Student: The target is a bacterial four helix bundle protein. How does the starting 74-residue minibinder sit against it?

Target: MGEGFHEKLKRLIHEYIRLSYVHTKKYPADERFGLTSQDRRAAVSVMSNYVEGHGRIKIGSKQNFYEISFASLKESIYCRFLAQELLYITKEEYTKAFALKDEIAAMLYTTIKGLEKDKST

Starting design: SLEKLIKKYDEVDDKLSKAEEADKDFIDDYLDDQKELSKMLKKFEDEDDEEVDYYRQEIENMNKLGKAMKKLFL

Folding the sequences together gives this model.
């Protein structure tokens, strides 16, 4: 069965979260309440807010949740960047996470932009 | 005991790391594990301990993720 836009986006978000857990497992214990917590919480928020946006009826409400999902993604990848700079993960690991982030961000942006067209009518 | 909770959490964390797909079997298992961990955690609800606080935070995050996966994939 072919993969639609929504099916692809949710699959990529899941993979990003899985990868976030793989990477944050390598962070030192000193980061438990810092970078580990921050990264994981933000990564999970990408999915939870996407779900909320997808399930809402009002366009303004959908837009709000999708924008929070987008912001959460930026927070998560920034935590991942810091982890790479602190040598908790490799540049290769960061690059893989960034590639997923980039594709998810583009698809979320397309989703938000599509709502703006509907709202103007 | 806390050691039993930590061991169970580590097993669930490992399963998530290996779950290339968010299928029904994985999601149902994850939600069941989250419920079991939450029950275990209640034995420590009056404890003022940083390690317990860490697992409270992680298990709360599990709950959020599990509910989101269920809604999105099932």
């Amino acid at each position: 069965m072919g993969e639609g836009f929504h099916e692809k986006l949710k699959r990529l978000i899941h993979e990003y979260i899985r990868l976030s857990y793989v990477h944050t497992k390598k962070y030192p214990a000193d980061e438990r309440f810092g970078l580990t917590s921050q990264d994981r919480r933000a990564a999970v928020s990408v999915m939870s807010n996407y779900v909320e946006g997808h399930g809402r009826i009002k366009i303004g409400s959908k837009q709000n949740f999708y924008e929070i999902s987008f912001a959460s993604l930026k927070e998560s990848i920034y935590c991942r960047f810091l982890a790479q700079e602190l040598l908790y993960i490799t540049k290769e690991e960061y690059t893989k996470a960034f590639a997923l982030k980039d594709e998810i961000a583009a698809m979320l942006y397309t989703t938000i932009k599509g709502l703006e067209k509907d709202k103007s009518t | 005991s806390l050691e039993k909770l930590i061991k169970k959490y580590d097993e669930v964390d490992d399963k998530l790391s290996k779950a290339e797909e968010a299928d029904k079997d994985f999601i149902d298992d994850y939600l069941d594990d989250q419920k079991e961990l939450s029950k275990m955690l209640k034995k420590f609800e009056d404890e003022d301990d940083e390690e317990v606080d860490y697992y409270r935070q992680e298990i709360e995050n599990m709950n959020k993720l599990g509910k989101a996966m269920k809604k999105l994939f099932l």

Tutor: Every structure and outcome here comes from computation, not measurement. The binder's first helix faces the target's Arg18, Tyr21, Lys25 and Arg40. Its third helix runs from the target's Arg32 and Phe33, past Val44, to a largely nonpolar patch around Met47 and Val51.

Student: Is the binder's Asn61→Asp variant predicted to bind more strongly than the start?

Tutor: No, far more weakly. Asn61, in the third helix, hydrogen-bonds to target Tyr21 and rests against Val44. The candidate cannot be placed reliably, so the cause is uncertain, but burying a charge beside valine may be costly.

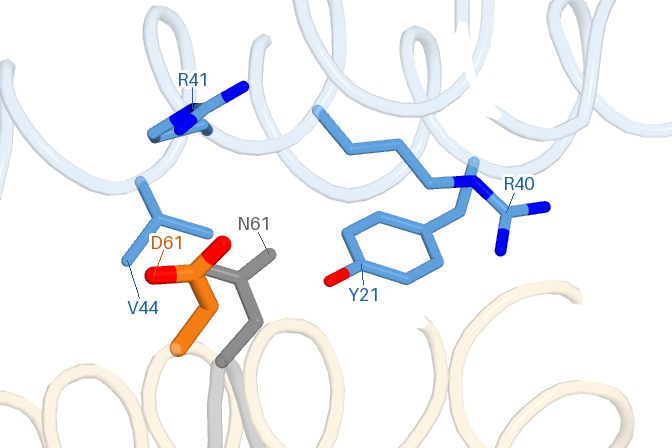
Asn61→Asp near target Tyr21, Arg40, Arg41 and Val44, with the old side chain gray, the new one orange and target residues blue. These views use one predicted model apiece and draw its polar contacts as dashes; the text goes by what most predictions agree on, which may be fewer bonds.

Student: Does Met62→Phe reduce predicted binding?

Tutor: Yes, it does. Neither side chain keeps contact with the target, but elsewhere binder Met69 leaves target Met47 and binder Gln57 loses its bond to target Ser37. The bulky ring may shift the third helix.

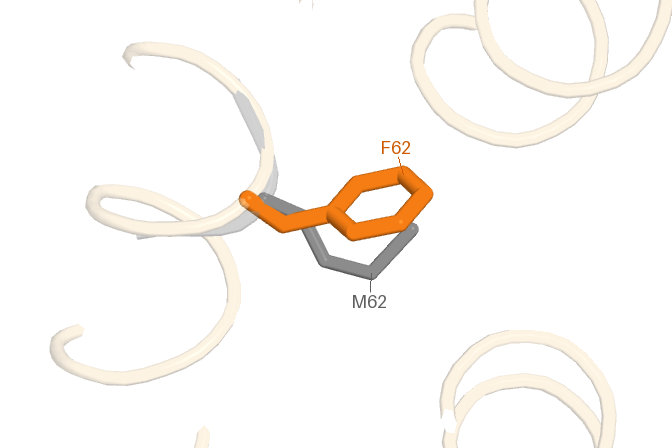
Met62→Phe, with no target residue close enough to draw.

Student: With Glu51→Ser + Tyr54→His + Ala68→Gly, would predicted binding suffer?

Tutor: Yes, badly. Ser51 gives up the salt bridge to target Arg32, though His54 still meets target Arg32 and Phe33. Gly68 loses alanine's fit against target Met47 and Ser48, and glycine tends to loosen helices. No single replacement can be blamed.

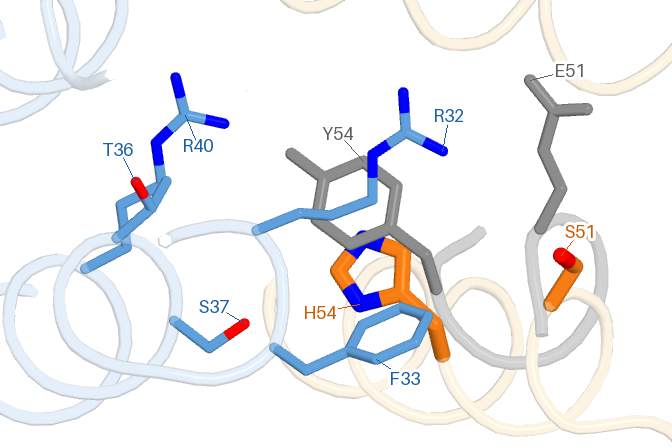
Tyr54→His and Glu51→Ser near target Arg32, Phe33, Ser37 and Arg40.

Student: Is Asp23→Thr expected to give a stronger binder?

Tutor: No, a much weaker one, with no dependable placement. Asp23 lies in a binder loop and has no lasting hold on the target, so contacts don't explain this.

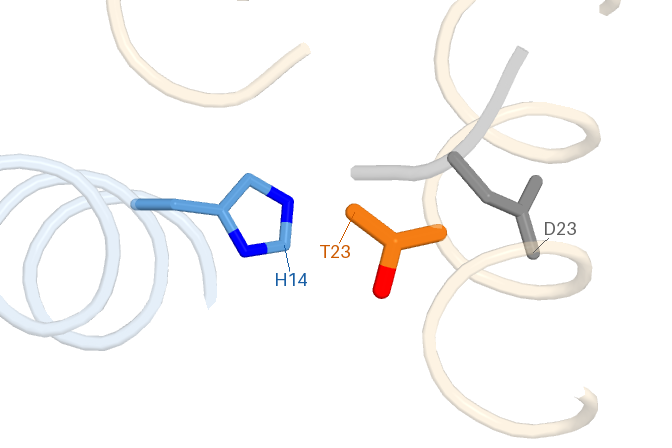
Asp23→Thr near target His14, with the variant laid onto the earlier design's pose.

Student: Does Glu51→Trp + Asn61→Ile + Lys64→Val reduce modelled binding?

Tutor: Yes, sharply. All three still touch the target, but the salt bridge to its Arg32 and the hydrogen bonds to its Tyr21 and Ser45 disappear. Nonpolar side chains cannot make those bonds, which may explain the combined loss.

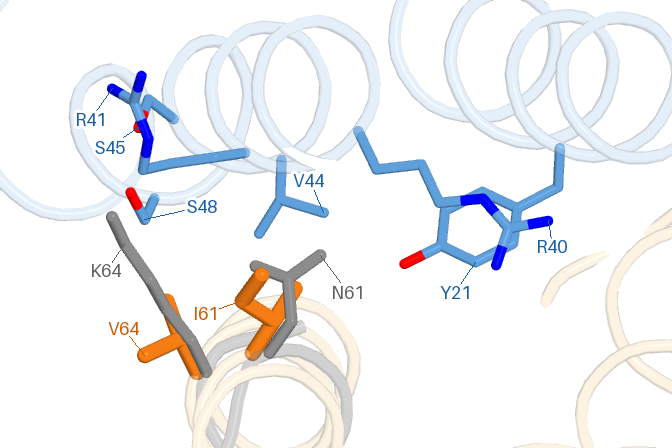
Asn61→Ile and Lys64→Val near target Tyr21, Arg41, Val44, Ser45 and Ser48.

Student: Would predicted binding suffer with Lys64→His alone?

Tutor: Yes, greatly. Lysine lies along target Val44 and Ser48 and hydrogen-bonds to Ser45, while histidine only grazes Val44. The site seems to suit a long, flexible chain with a polar tip.

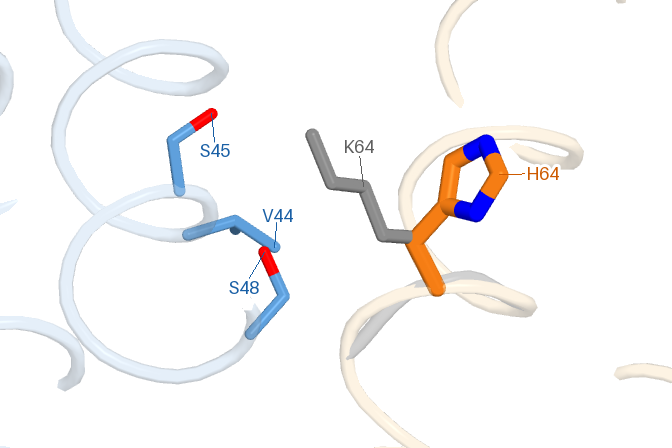
Lys64→His near target Val44, Ser45 and Ser48.

Student: Is Leu16→Gln a stronger binder in the predictions?

Tutor: No, it is about equivalent. Both side chains lean from the first helix onto target Tyr21, so this contact apparently tolerates a polar residue of similar size.

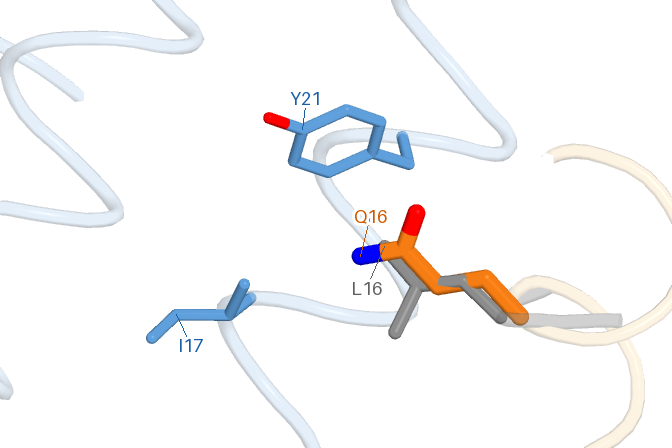
Leu16→Gln near target Ile17 and Tyr21.

Student: Does Gln57→Glu reduce predicted binding?

Tutor: No, it increases it, making this the best design so far. Gln57 touches target Phe33 and bonds to Ser37, whereas Glu57 holds neither. Binder Asn61 trades its bond to target Tyr21 for one to the Arg40 backbone, and binder Asp14 loses its salt bridge to target Lys25. The contacts don't readily explain the gain, though negative charge may suit this arginine-rich face.

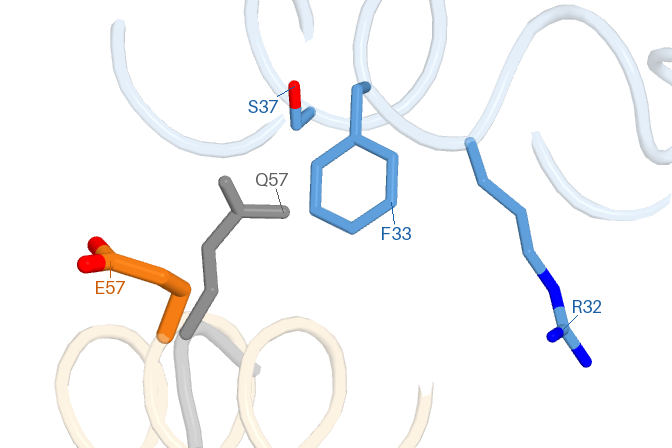
Gln57→Glu near target Arg32, Phe33 and Ser37.

Student: Keeping Glu57, would predicted binding suffer with Tyr9→Trp + Lys64→Asn + Phe73→Glu?

Tutor: Yes, severely. Trp9 lacks tyrosine's hydrogen bond to target Arg40, Asn64 only brushes target Val44 and Ser48, and Glu73 abandons target Lys10 and Met47. Losing Lys64 is costly even alone, but the shares here are unknown.

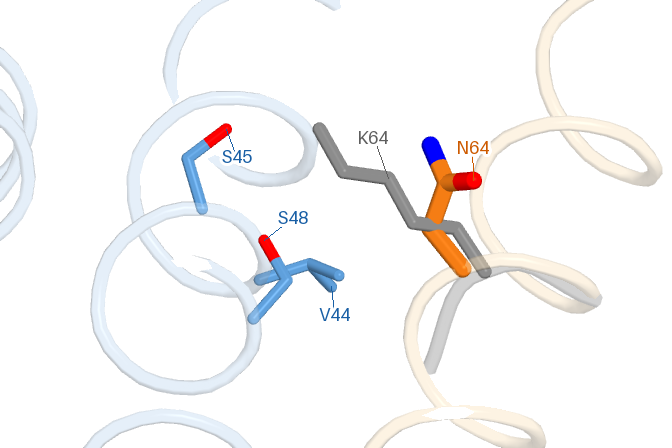
Lys64→Asn near target Val44, Ser45 and Ser48.

Student: Is Ser17→Ile predicted to be stronger than the best design so far?

Tutor: No, weaker. Ile17 keeps the binder's backbone bond to target Arg18 and adds contact with Tyr21, but loses serine's hydrogen bond to target Lys25. Binder Asp13 also loses its bridge to that lysine. A small polar side chain may fit better here.

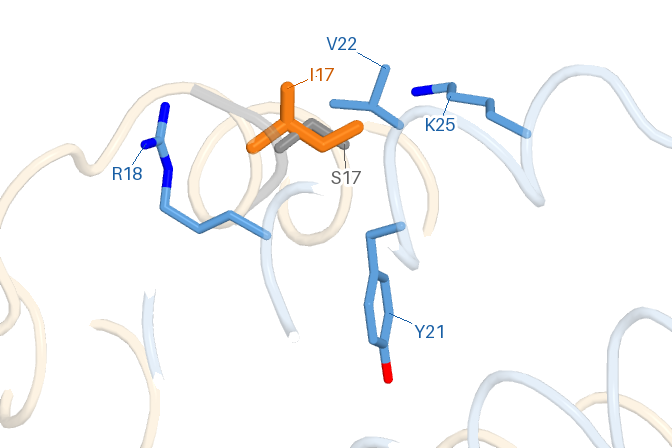
Ser17→Ile near target Arg18, Tyr21, Val22 and Lys25.

Student: Does Asp13→His + Asp14→Thr + Ala22→Glu reduce computed binding?

Tutor: Yes, drastically, and no trustworthy complex emerges. Asp13 pairs with target Lys25 and Arg40, Asp14 skims that lysine, and the binder's loop residue Ala22 rests on target His14. Removing acids opposite positive charges is a plausible cause.

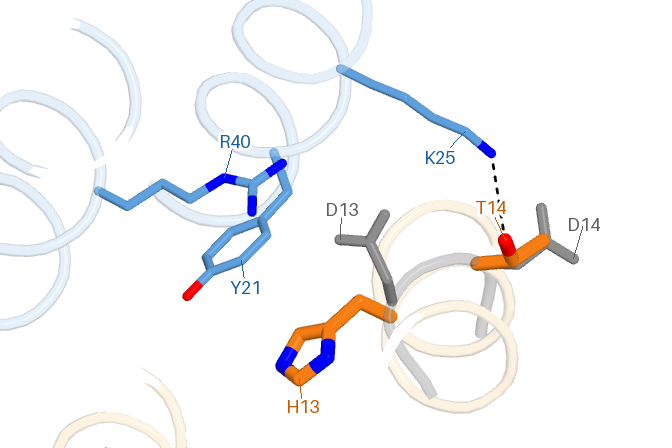
Asp13→His and Asp14→Thr near target Tyr21, Lys25 and Arg40.

Student: Would predicted binding suffer with Asp13→Glu + Asp53→Lys + Glu58→Gln?

Tutor: No, it would actually improve, and all three carry forward with Glu57. The longer Glu13 keeps the bridge to target Arg40 and lies against Tyr21, while binder Asp14 takes over the pairing with target Lys25. Lys53 reaches target Phe33, which Asp53 no longer holds. Gln58 exchanges a salt bridge with target Arg40 for hydrogen bonds to Arg40 and Ser37. Binder Asn61 also regains its bond to target Tyr21. The credit belongs to the set.

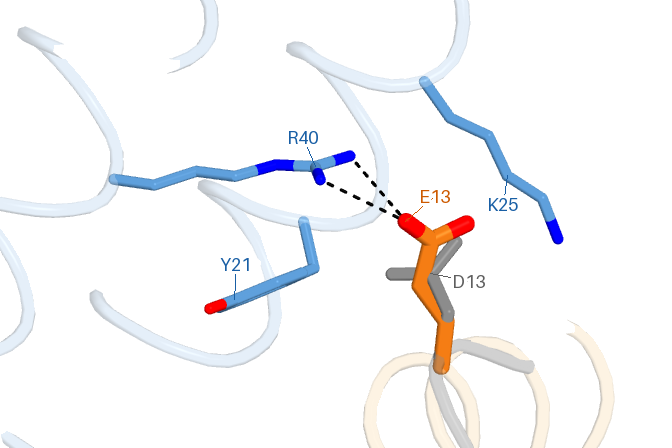
Asp13→Glu near target Tyr21, Lys25 and Arg40.

Student: Is Tyr9→Asp + Glu50→Met + Leu65→Val predicted to bind more strongly than that design?

Tutor: No, much more weakly. Met50 settles against target Phe33 and Val65 still meets target Ile17 and Val44, but Asp9 loses tyrosine's bond to target Arg40. Shorter side chains at 9 and 65 may reach less well.

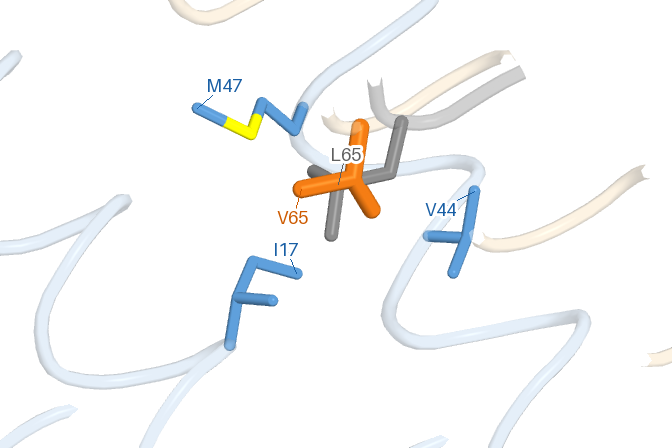
Leu65→Val near target Ile17, Val44 and Met47.

Student: Does Glu13→Asp + Ser17→Ala + Tyr54→Lys reduce predicted binding?

Tutor: Yes, heavily. Asp13 bridges target Lys25 and Arg40 but leaves Tyr21, Ala17 gains target Tyr21 and Val22, and Lys54 keeps target Phe33 but loses Arg32. Binder Gln58 and Asn61 lose their bonds to target Arg40 and Tyr21, respectively, so the damage may be spread out.

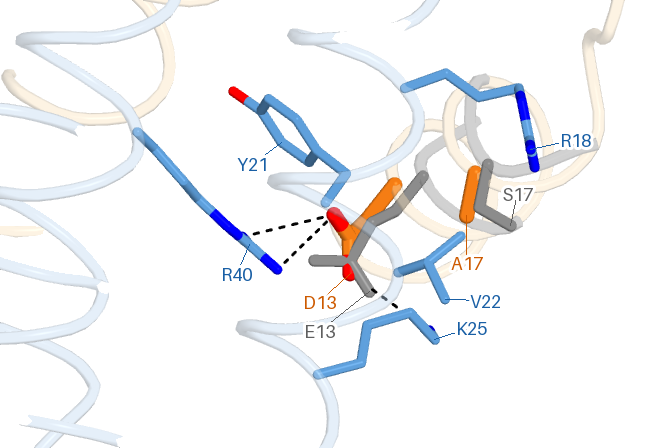
Ser17→Ala and Glu13→Asp near target Arg18, Tyr21, Val22, Lys25 and Arg40.

Student: With Leu16→Trp + Glu21→Leu + Phe73→Trp, would modelled binding suffer?

Tutor: Yes, a great deal. Trp16 spreads across target His14, Ile17, Arg18 and Tyr21, and Leu21 stays marginal in the binder's loop. Trp73 loses phenylalanine's hold on target Lys10 and Met47. The larger rings may displace the binder, since several hydrogen bonds vanish elsewhere.

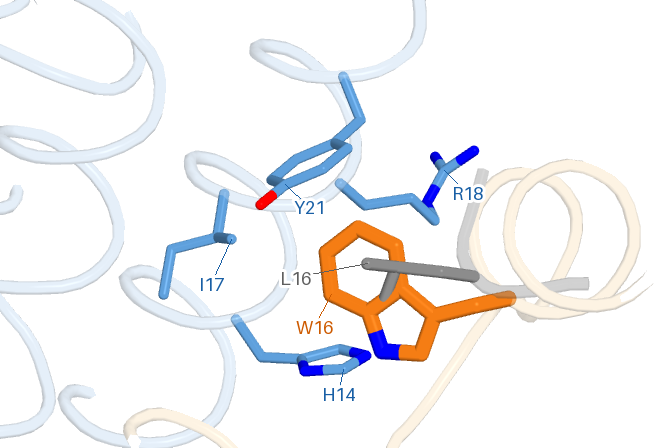
Leu16→Trp near target His14, Ile17, Arg18 and Tyr21.

Student: Is Lys18→Tyr + Glu21→Asp + Leu65→Arg expected to be stronger?

Tutor: No, far weaker, with no reliable placement. Binder Lys18 and Glu21 are peripheral, but Leu65 nestles against target Ile17 and Val44. Putting a charge into that nonpolar spot is the likeliest cause, though it isn't isolated.

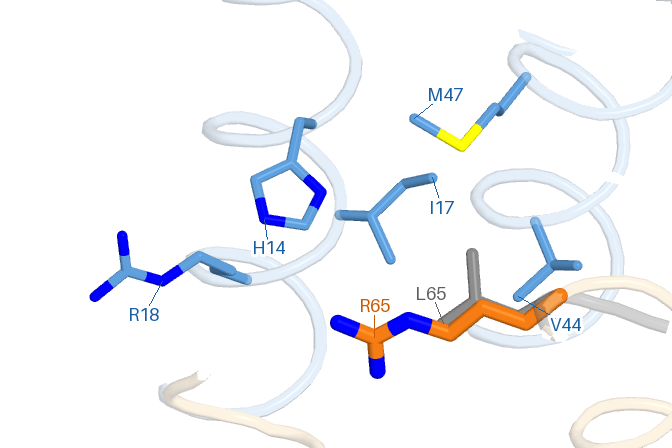
Leu65→Arg near target His14, Ile17, Arg18, Val44 and Met47.

Student: Does Glu13→Arg + Glu51→Leu + Tyr54→Leu reduce predicted binding?

Tutor: Yes, steeply, and the binder's position becomes uncertain. Arg13 replaces the acid paired with target Arg40, inviting repulsion. The leucines also remove an acid near target Arg32 and the ring against Arg32 and Phe33, which could contribute.

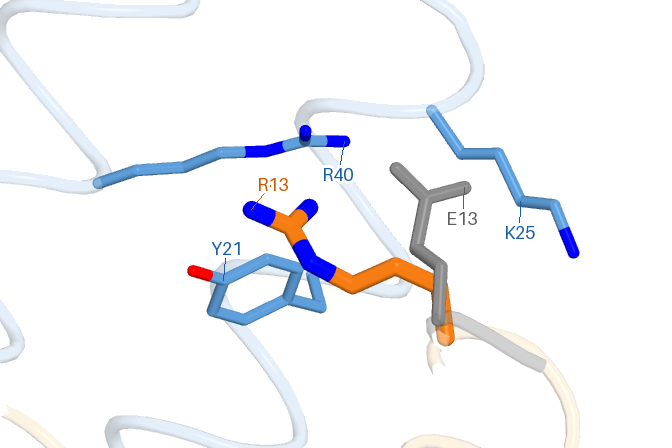
Glu13→Arg near target Tyr21, Lys25 and Arg40, with the variant laid onto the earlier design's pose.

Student: Would computed binding suffer with Ser17→Phe + Asn61→Phe + Leu72→Gln?

Tutor: Yes, by a wide margin. Phe17 gains broad contact from target His14 to Tyr21, but Phe61 loses asparagine's hydrogen bonds to target Tyr21 and Arg40. Gln72 keeps target Lys10 while leaving Met47, Tyr50 and Val51. Added aromatic contact apparently fails to offset these losses.

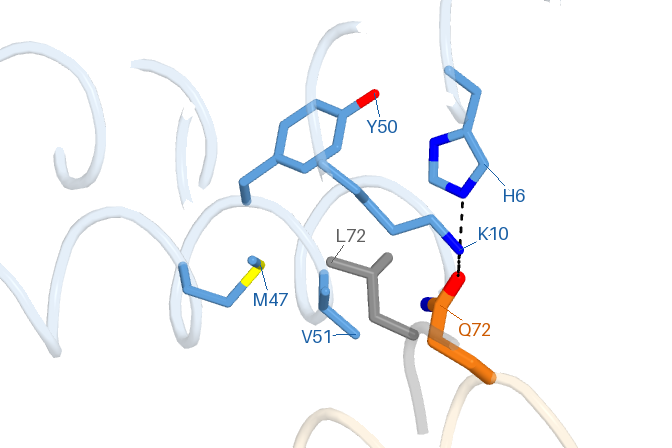
Leu72→Gln near target His6, Lys10, Met47, Tyr50 and Val51.

Student: Is Leu16→Ile predicted to be stronger than the best design so far?

Tutor: No, about equivalent, so leucine stays. Isoleucine also rests on target Tyr21, again suggesting tolerance for medium-sized side chains. Binder Asn61 loses its bond to that tyrosine without evident cost.

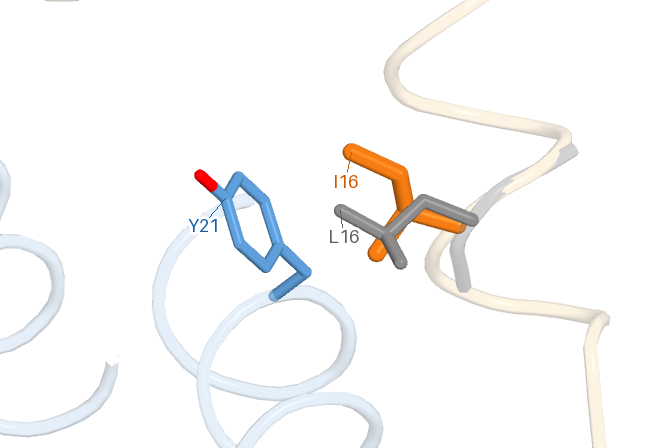
Leu16→Ile near target Tyr21.

Student: Which design comes out best overall?

Tutor: The one carrying Asp13→Glu + Asp53→Lys + Gln57→Glu + Glu58→Gln. It is predicted to bind better than the start, with a confidently modelled interface.

Final design: SLEKLIKKYDEVEDKLSKAEEADKDFIDDYLDDQKELSKMLKKFEDEDDEEVKYYREQIENMNKLGKAMKKLFL

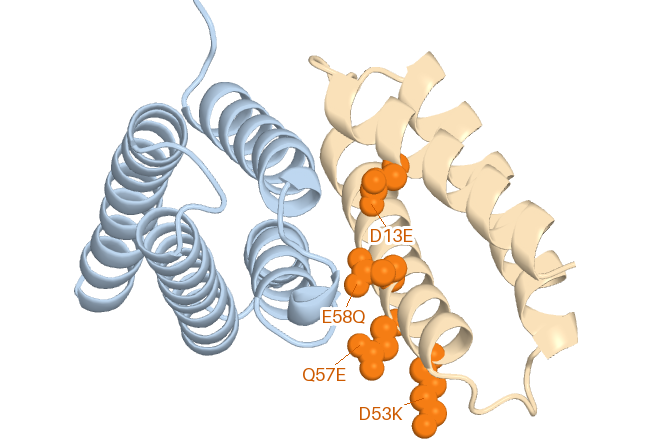
The whole final complex, with the target pale blue, the binder pale orange and side chains that differ from the start as orange spheres.

Student: What does this target want from a binder?

Tutor: The predictions favor acids at binder positions 13 and 14, facing target Arg40 and Lys25, with Tyr9 and Gln58 also bonding to that arginine. Binder Lys53 and Tyr54 cover target Phe33, and Glu57 is preferred to glutamine despite lacking direct contact. Around target Val44, the binder does best with a neutral amide at 61 and the long lysine at 64. Nonpolar binder residues Leu65, Ala68, Met69, Leu72 and Phe73 cover the stretch formed by target Ile17, Val44, Met47, Tyr50 and Val51. Binder position 17 favors small, polar serine, while 16 accepts leucine, isoleucine or glutamine.

Single replacements argue against aspartate at 61, histidine at 64, isoleucine at 17, phenylalanine at 62 and threonine at 23, even though the last two positions sit outside the interface. Combined replacements suggest, less firmly, avoiding positive charge at 13, charged or polar residues in the nonpolar stretch, and bulky rings that add contact at the expense of polar bonds.